# A nanobody against an M10 family metallopeptidase C-terminal domain-containing protein

The target is the M10 family metallopeptidase C-terminal domain-containing protein from unclassified *Arsenophonus*, possibly one domain of it.

Target, numbered from the first residue shown: MRTGPVERNIFVYLSFEDSKSSAPDRIMDFQTGEDKIDLSCLNKILYDNYSGQHILNFVNDFDRKPGEMKIIYDPVSHWSRLLINTNNDDISDFAIDIYGYVNKFTDFILNQ

Starting binder, a nanobody, also numbered straight along its chain: QVQLQESGGGLVQAGGSLRVSCAASGRTSGILDMAWFRQAPGKEREFLAAMDSDGYANYGDSVRGRFTISRDYAKNSVDLQLDGLRPEDTAVYYCAALVQAETPTSGGFYIYWGQGTQVTVSS

In silico complex, binder last:
């Protein structure tokens, strides 16, 4: 039985330069449902850069719109990759590698 | 808007099985993921399973191998097959849907919740 408090980490990204897809940041041992990925600063950057017309949003497929976001989990390796398209092409320029499943319902902070 | 209605809860003996179902209505074309959570009295809401629009499923650690999620995309429904039930699985089971926003000026997505269905497992 666990007897101590569960440690909950918040992984904060302040700039799209913090984790470029060419050299993505790696989050080790992500605790699904407990840890959070805070993209709220990135969301504000997109909002400001595109005059309020683009914000981070989950999609199934990229469609050349800034703010499109996708997360892919490989249950064999247990690695997730978060991908964000920051411009008008189909190539994501921001990525995070995460060891663990990241729950879209509970594990993101997109506003505030 | 999306509305979610759960059904199929009830009383079952330990070791038994139950199937809970959730039907979505309203703006269902924007649904990306459907999921099941549960909440027992005095406990935090617990993730059980989710399935995306491509059919990929993920499960919470406590139920992996015992519970199976499935979606019917034509009916806009999601089911959770609950096998090997134990008294500690007693909870209200909630359906959830993650829905893509319709316009670029709205929020990035919305999460809708059903009202829940009670599952009670007797020893």
């Amino acid at each position: 039985m666990r007897t101590g408090p569960v440690e909950r980490n918040i992984f904060v990204y302040l700039s799209f330069e913090d984790s470029k897809s060419s050299a993505p940041d790696r989050i080790m041992d992500f605790q699904t449902g407990e840890d959070k990925i805070d993209l709220s600063c990135l969301n504000k950057i997109l909002y400001d850069n595109y005059s309020g017309q683009h914000i981070l949003n989950f999609v199934n497929d990229f469609d050349r719109k800034p703010g499109e976001m996708k997360i892919i989990y490989d249950p064999v390796s247990h690695w997730s990759r978060l991908l964000i398209n920051t411009n008008n092409d189909d190539i994501s320029d921001f990525a995070i590698d995460i060891y663990g499943y990241v729950n879209k319902f509970t594990d993101f902070i997109l506003n505030q | 808007q999306v509305q979610l209605q759960e059904s199929g809860g009830g009383l079952v003996q330990a070791g038994g099985s139950l199937r809970v179902s959730c039907a979505a209505s309203g703006r269902t074309s924007g649904i990306l993921d459907m999921a099941w959570f549960r909440q027992a009295p005095g406990k935090e809401r617990e993730f059980l399973a989710a399935m995306d629009s491509d059919g990929y499923a993920n499960y919470g650690d406590s139920v992996r191998g015992r519970f199976t999620i499935s979606r019917d995309y034509a009916k806009n429904s999601v089911d959770l097959q609950l096998d090997g039930l134990r008294p500690e699985d007693t909870a209200v089971y909630y359906c959830a849907a993650l829905v893509q926003a319709e316009t670029p000026t709205s929020g990035g997505f919305y999460i809708y919740w059903g009202q829940g269905t009670q599952v009670t497992v007797s020893s």

The complexes described here are modelled, and whether a change helps or hurts is judged from those models, not from measurements.

## CDR3 and CDR1 around the target's F105

What happens when T103, in the long CDR3 loop of the binder, gives up one methyl group in the change T103->S?

Predicted binding is essentially unchanged, so the starting design stays the best design so far. Neither the threonine nor the serine has a steady contact with the target. Both are small and carry a hydroxyl, so a near-neutral result is probably what one should expect from so mild a swap at a spot that does not engage the target.

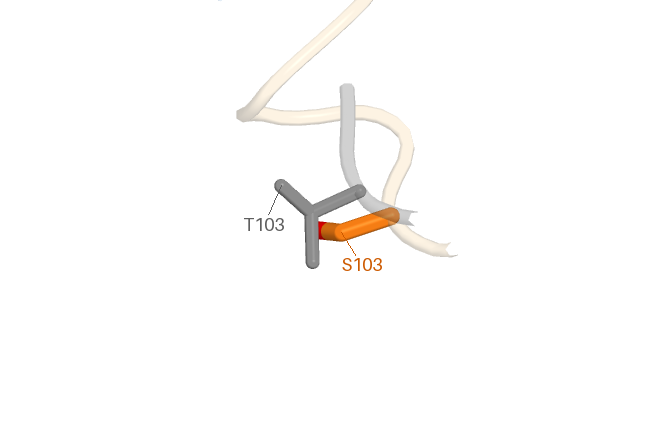
T103->S in close-up, with the old side chain gray and the new one orange; target residues are blue in these views, but none is close enough to be drawn here. These views use one predicted model apiece and draw its polar contacts as dashes; the text goes by what most predictions agree on, which may be fewer bonds.

CDR1 carries an acidic residue, D33. What does reversing its charge with D33->R do?

The change is predicted to impair binding severely, and it is not kept. In the starting design, D33 forms a salt bridge with the target's K104 and also lies against the target's F105. With arginine, the model no longer settles on a placement it can trust, so there are no new contacts to read. A likely reason is charge: arginine and lysine are both positive and should repel each other where the aspartate attracted.

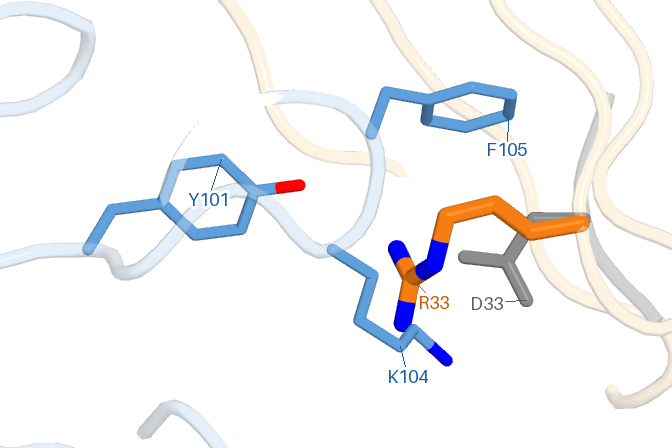
D33->R, with the variant laid onto the earlier design's pose, near the target's Y101, K104 and F105.

Back in CDR3, how does the design fare when the greasy L98 becomes acidic, as L98->E?

It is computed to be strongly unfavorable, and the starting design remains the best. L98 packs against the target's F58, K104 and F105. The glutamate version gives no reliable pose, so its own contacts are unknown. One plausible reading is that a charged side chain pays a price for sitting beside two aromatic rings, and that the nearby lysine does not make up for it.

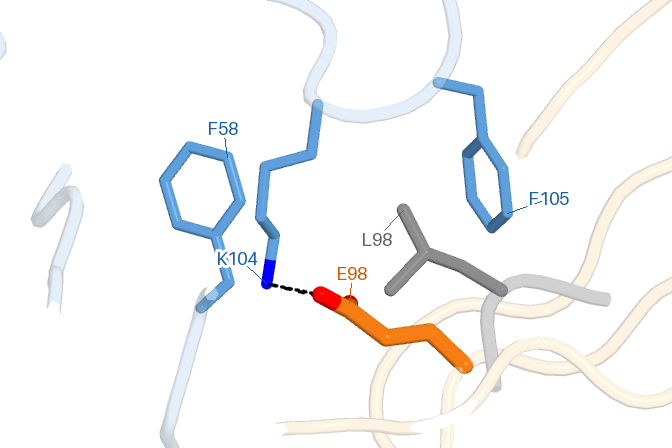
L98->E, shown with the target's F58, K104 and F105.

A35 is a small residue at the end of CDR1. Does a larger hydrophobic side chain, A35->L, suit that place?

The design with leucine is predicted to bind far more weakly, so alanine stays. A35 rests on the target's F105, and after the change the model finds no dependable arrangement of the two proteins. Leucine is just as nonpolar as alanine but clearly bulkier, which suggests that size, not polarity, is the trouble here.

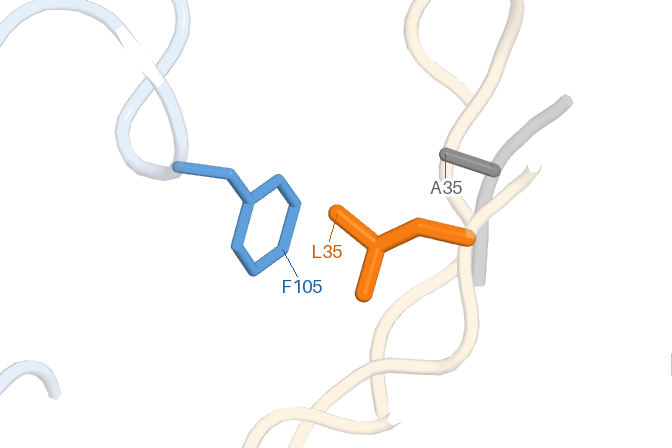
A35->L, shown with the target's F105.

## The far stretch of CDR3

Further along CDR3, what follows from trading a polar side chain for a nonpolar one of similar size, T105->V?

Predicted binding stays about level, and the change is not carried forward. The binder's T105 only grazes the target's G52, and V105 only grazes the target's I55 instead. One faint touch replaces another, so it is reasonable to infer that little is at stake for a side chain of this size.

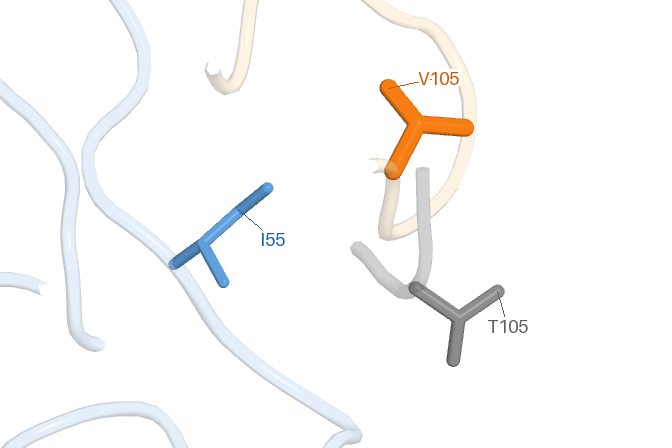
T105->V, with the old binder laid onto the new pose, near the target's I55.

Two positions on, G107 has no side chain at all. What does adding an aromatic, polar one with G107->H do?

This round is predicted to improve binding, and H107 is carried forward in the new best design so far. The contacts say little about why. The glycine brushes the target's I55, and the histidine does no more than that. Histidine offers more surface and some polarity, but nothing in the listed contacts shows either being put to use, so the gain is best left unexplained.

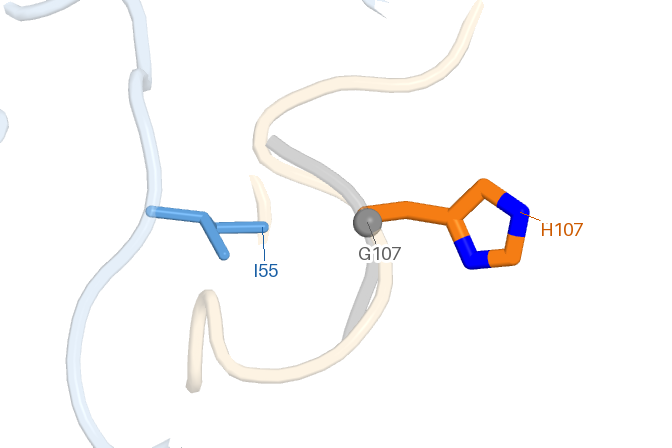
G107->H, shown with the target's I55.

## CDR2 and its neighbor in CDR1

In CDR2, D54 is acidic. Is a side chain one carbon longer with the same charge, D54->E, an equal substitute?

Not according to the model: predicted binding is reduced, and D54 is retained. Neither the aspartate nor the glutamate has a steady contact with the target, and the charge is the same in both. The contacts therefore do not explain the loss. It is a reminder that a residue can matter in a prediction without visibly touching the partner.

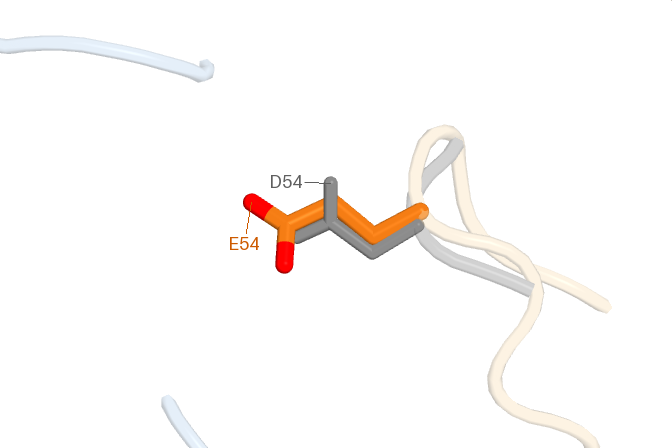
D54->E, with no target residue close enough to be drawn.

With H107 now in place, what if CDR1's D33 becomes a large aromatic residue, D33->W?

The result is computed to be highly unfavorable, and the aspartate stays. D33 again holds its salt bridge with the target's K104 and packs on both K104 and F105. No trustworthy pose emerges for the tryptophan. The change removes the negative charge that pairs with the lysine and adds a great deal of bulk, and since both happen at once, this round alone cannot say which matters more.

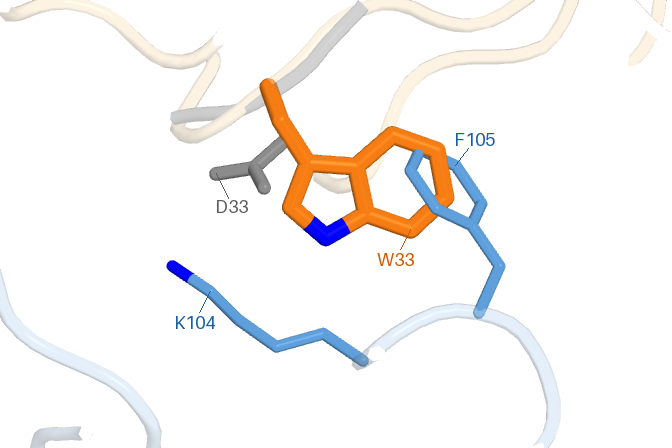
D33->W, with the variant laid onto the earlier design's pose, near the target's K104 and F105.

At the start of CDR2, A50 is small and nonpolar. What does a larger nonpolar side chain, A50->I, bring?

It is predicted to make the nanobody bind more tightly, so I50 joins H107 in the best design so far. The alanine only skims the target's Y101 and F105, whereas the isoleucine packs firmly on both. Elsewhere, the binder's D52 gains a hydrogen bond to the target's Y101. The added nonpolar surface against two aromatic rings is a likely source of the benefit, though the new hydrogen bond may contribute too.

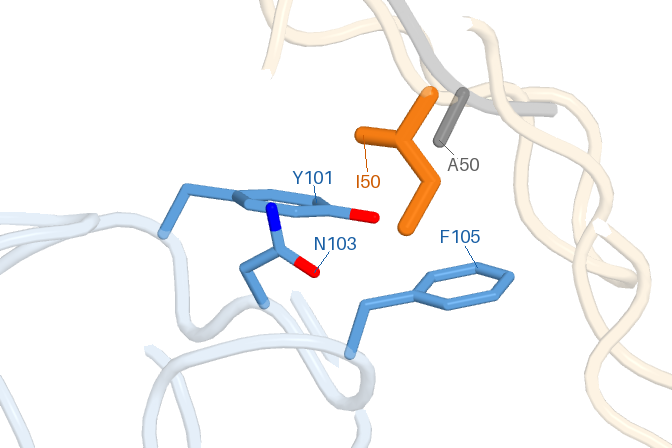
A50->I, shown with the target's Y101, N103 and F105.

## CDR1 against the target's F58 and K104

L32 sits in CDR1. Would an aromatic ring do its job as well, in the change L32->F?

Predicted binding is sharply reduced, and leucine is kept. This happens even though F32 holds the old contacts with the target's F58 and N60 and adds one with V59. The losses lie around it: the binder's S53 no longer hydrogen-bonds to the target's N60, Q100 leaves V59, and P104 leaves I55. Perhaps the bulkier ring fits only at its neighbors' expense.

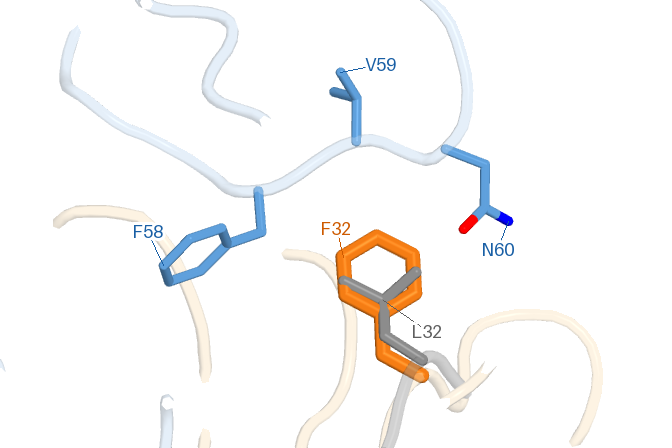
L32->F, shown with the target's F58, V59 and N60.

What if D33 keeps nearly its shape chemistry but loses its charge, becoming a longer, neutral amide through D33->Q?

The change is predicted to weaken binding greatly, and it is dropped. On paper Q33 looks busy: it hydrogen-bonds to the target's Y101 and to the backbone of K104, and still packs on K104 and F105. The binder's S106, through its backbone, and H107 also gain hydrogen bonds to the target's N111, while F47 loses N103. What is missing is the salt bridge with K104, and the extra hydrogen bonds apparently do not replace it.

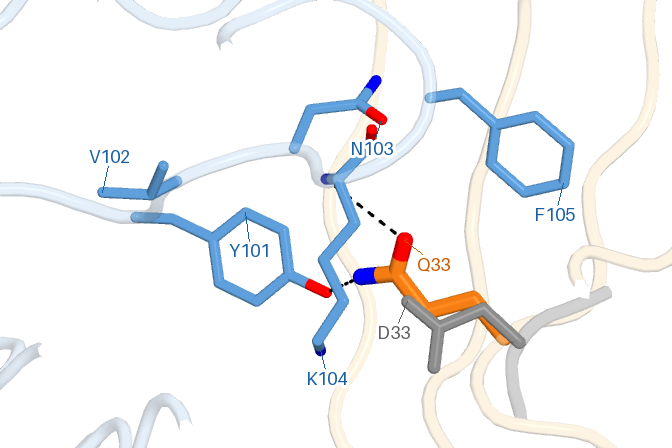
D33->Q, shown with the target's Y101, V102, N103, K104 and F105.

Then what if the charge is kept and only the length grows, with D33->E?

This too is computed to be markedly unfavorable, so D33 remains. E33 preserves the salt bridge and the packing on the target's K104 but no longer packs on F105. Other contacts go as well: the binder's L32 with N60, D52's hydrogen bond to Y101, and P104 with I55. The charge alone is evidently not enough in the model, and the shorter acid seems to fit better.

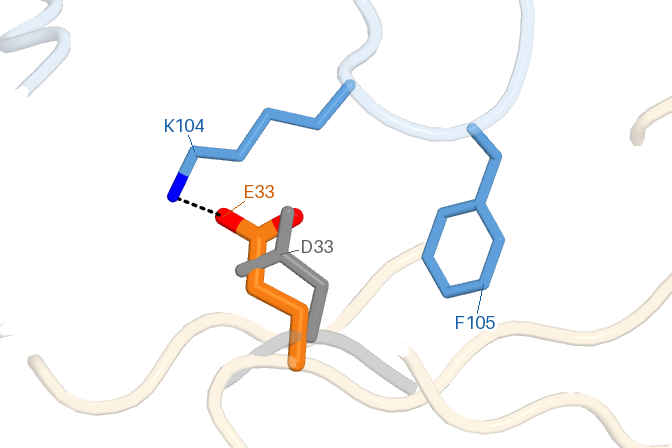
D33->E, shown with the target's K104 and F105.

## CDR2 and CDR3 beside the target's Y101 and F105

N58, near the end of CDR2, is polar. How does a nonpolar side chain of similar size, N58->L, compare?

It is predicted to impair binding, and asparagine stays in the best design so far. Both versions pack on the target's Y101, and the binder's Y56 even gains contact with that same tyrosine. Against this, the binder's F47 lets go of the target's N103. The change swaps a polar amide for a greasy side chain, so lost polarity may be part of the cost, but the contacts do not settle it.

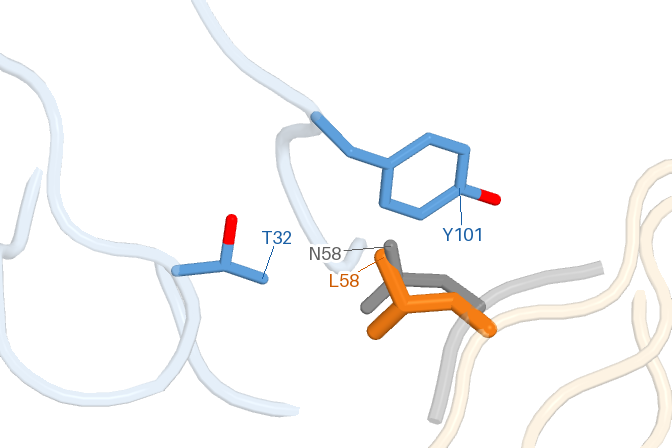
N58->L, shown with the target's T32 and Y101.

In CDR3, next to L98, sits the small A97. What does the larger, still nonpolar side chain of A97->L do?

Predicted binding drops steeply, and alanine is retained. Yet the residue itself hardly changes its role: A97 and L97 alike make only a marginal contact with the target's F105. The one listed loss is elsewhere, where the binder's P104 no longer packs on the target's N57. That seems a small difference for so large a drop, so the cause stays open.

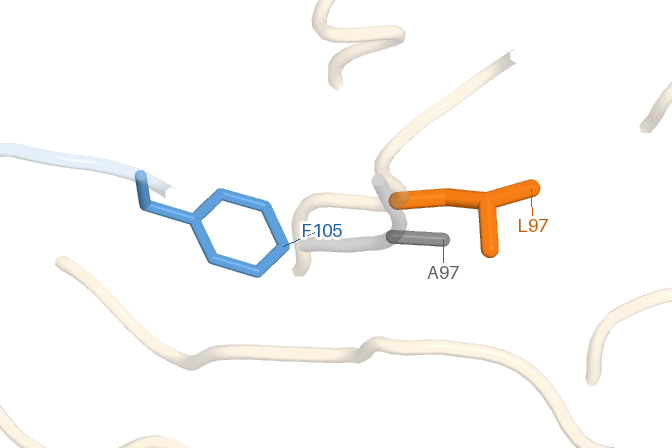
A97->L, shown with the target's F105.

How particular is position 98 about the shape of its side chain, if leucine becomes its isomer in L98->I?

Very particular, by this prediction: the isoleucine version is expected to bind much more weakly, and L98 stays. The two side chains have the same atoms in a different branching pattern, and both pack on the target's K104 and F105. The only listed loss is the binder's P104 coming away from the target's I55. Shape is the obvious difference, but the contacts do not show how it does the harm.

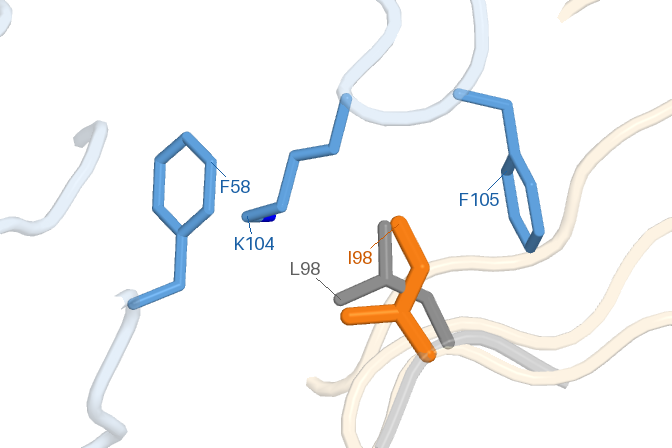
L98->I, shown with the target's F58, K104 and F105.

If A97 instead becomes a much larger aromatic residue, A97->W, where does the design land?

Predicted binding is about the same as before, so the change is not adopted. W97 still only grazes the target's F105, while the surroundings are reshuffled. The binder's I31, through its backbone, gains a hydrogen bond to the target's N60, Q100 gains one to N60's backbone, and I50 reaches N103. In exchange, F47 loses N103, D52 loses its hydrogen bond to Y101, and P104 loses I55. Gains and losses may roughly cancel. Since tryptophan is larger than leucine, bulk alone cannot explain the two results at this position.

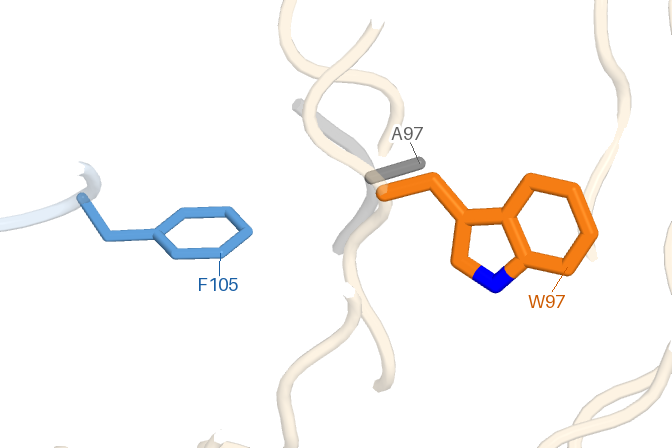
A97->W, shown with the target's F105.

## Position 33 and the tip of CDR3

What does D33 do for the design that a flexible, nonpolar side chain cannot, as tested by D33->M?

A great deal, it seems: the methionine version is predicted to bind far more weakly, and it is set aside. D33's salt bridge with the target's K104 and its packing on K104 and F105 have no visible successor, because the model offers no confident placement. Methionine has no charge to offer the lysine, which is the simplest explanation.

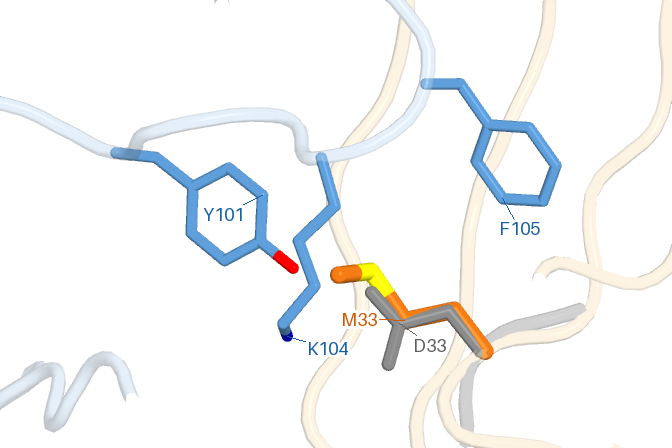
D33->M, with the variant laid onto the earlier design's pose, near the target's Y101, K104 and F105.

And can T105, out in CDR3, earn more from a large aromatic ring, T105->F?

Predicted binding is unchanged for practical purposes, and threonine stays. T105 lightly touches the target's Y47, G52 and I55, while F105 of the binder packs on the target's Q53. The binder's G108 also gains a backbone-to-backbone hydrogen bond with the target's F58. These additions do not register as a benefit, and the contacts do not say why.

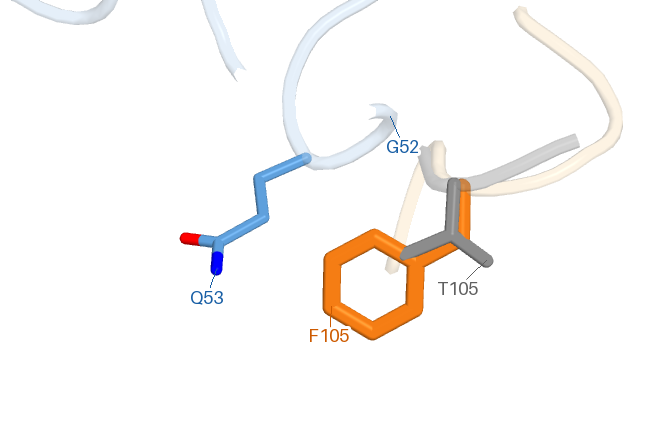
T105->F, shown with the target's G52 and Q53.

The best design overall therefore carries two changes from the start, G107->H and A50->I, and is predicted to bind much more tightly than the starting nanobody.

Final binder: QVQLQESGGGLVQAGGSLRVSCAASGRTSGILDMAWFRQAPGKEREFLAIMDSDGYANYGDSVRGRFTISRDYAKNSVDLQLDGLRPEDTAVYYCAALVQAETPTSHGFYIYWGQGTQVTVSS

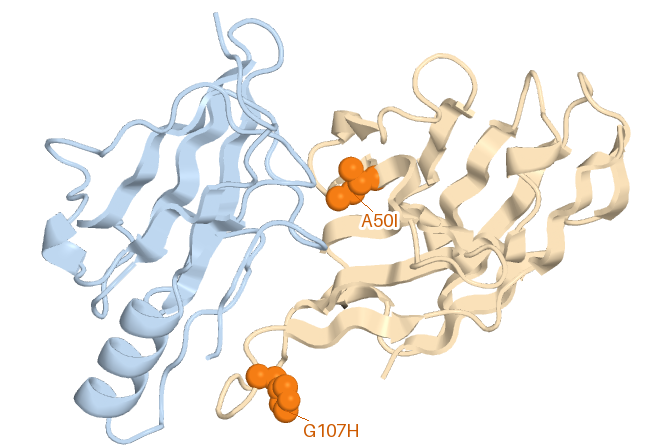
The whole final complex, with the target pale blue, the binder pale orange and the side chains that differ from the start as orange spheres.

## What this target wants from a binder

The predictions favor a binder that surrounds the target's F105 with well-fitted nonpolar side chains and meets its K104 with a short acid.

Position 33 gives the clearest lesson. Arginine, tryptophan, glutamine, glutamate and methionine all do far worse than aspartate. Four of them lose the negative charge, and glutamate keeps it but loses the packing on F105, so both charge and compactness appear to count.

At position 98, leucine is favored over both a charged side chain and its own isomer. Position 35 favors a small residue, and position 32 favors leucine over phenylalanine, though each rests on a single replacement. In CDR2, position 50 rewards a larger nonpolar side chain against Y101 and F105, while 58 favors asparagine over leucine. Aspartate is preferred at 54 and histidine at 107, for reasons the contacts leave unclear.

Positions 103 and 105 tolerate what was tried, so they offer freedom but no predicted gain. Position 97 is harder to read, since leucine hurts and tryptophan does not.

What the predictions advise against is removing or lengthening the acid at 33, placing a charge at 98, or adding bulk at 35. They also caution against counting contacts: D33->Q and L32->F both gain some and still fare far worse.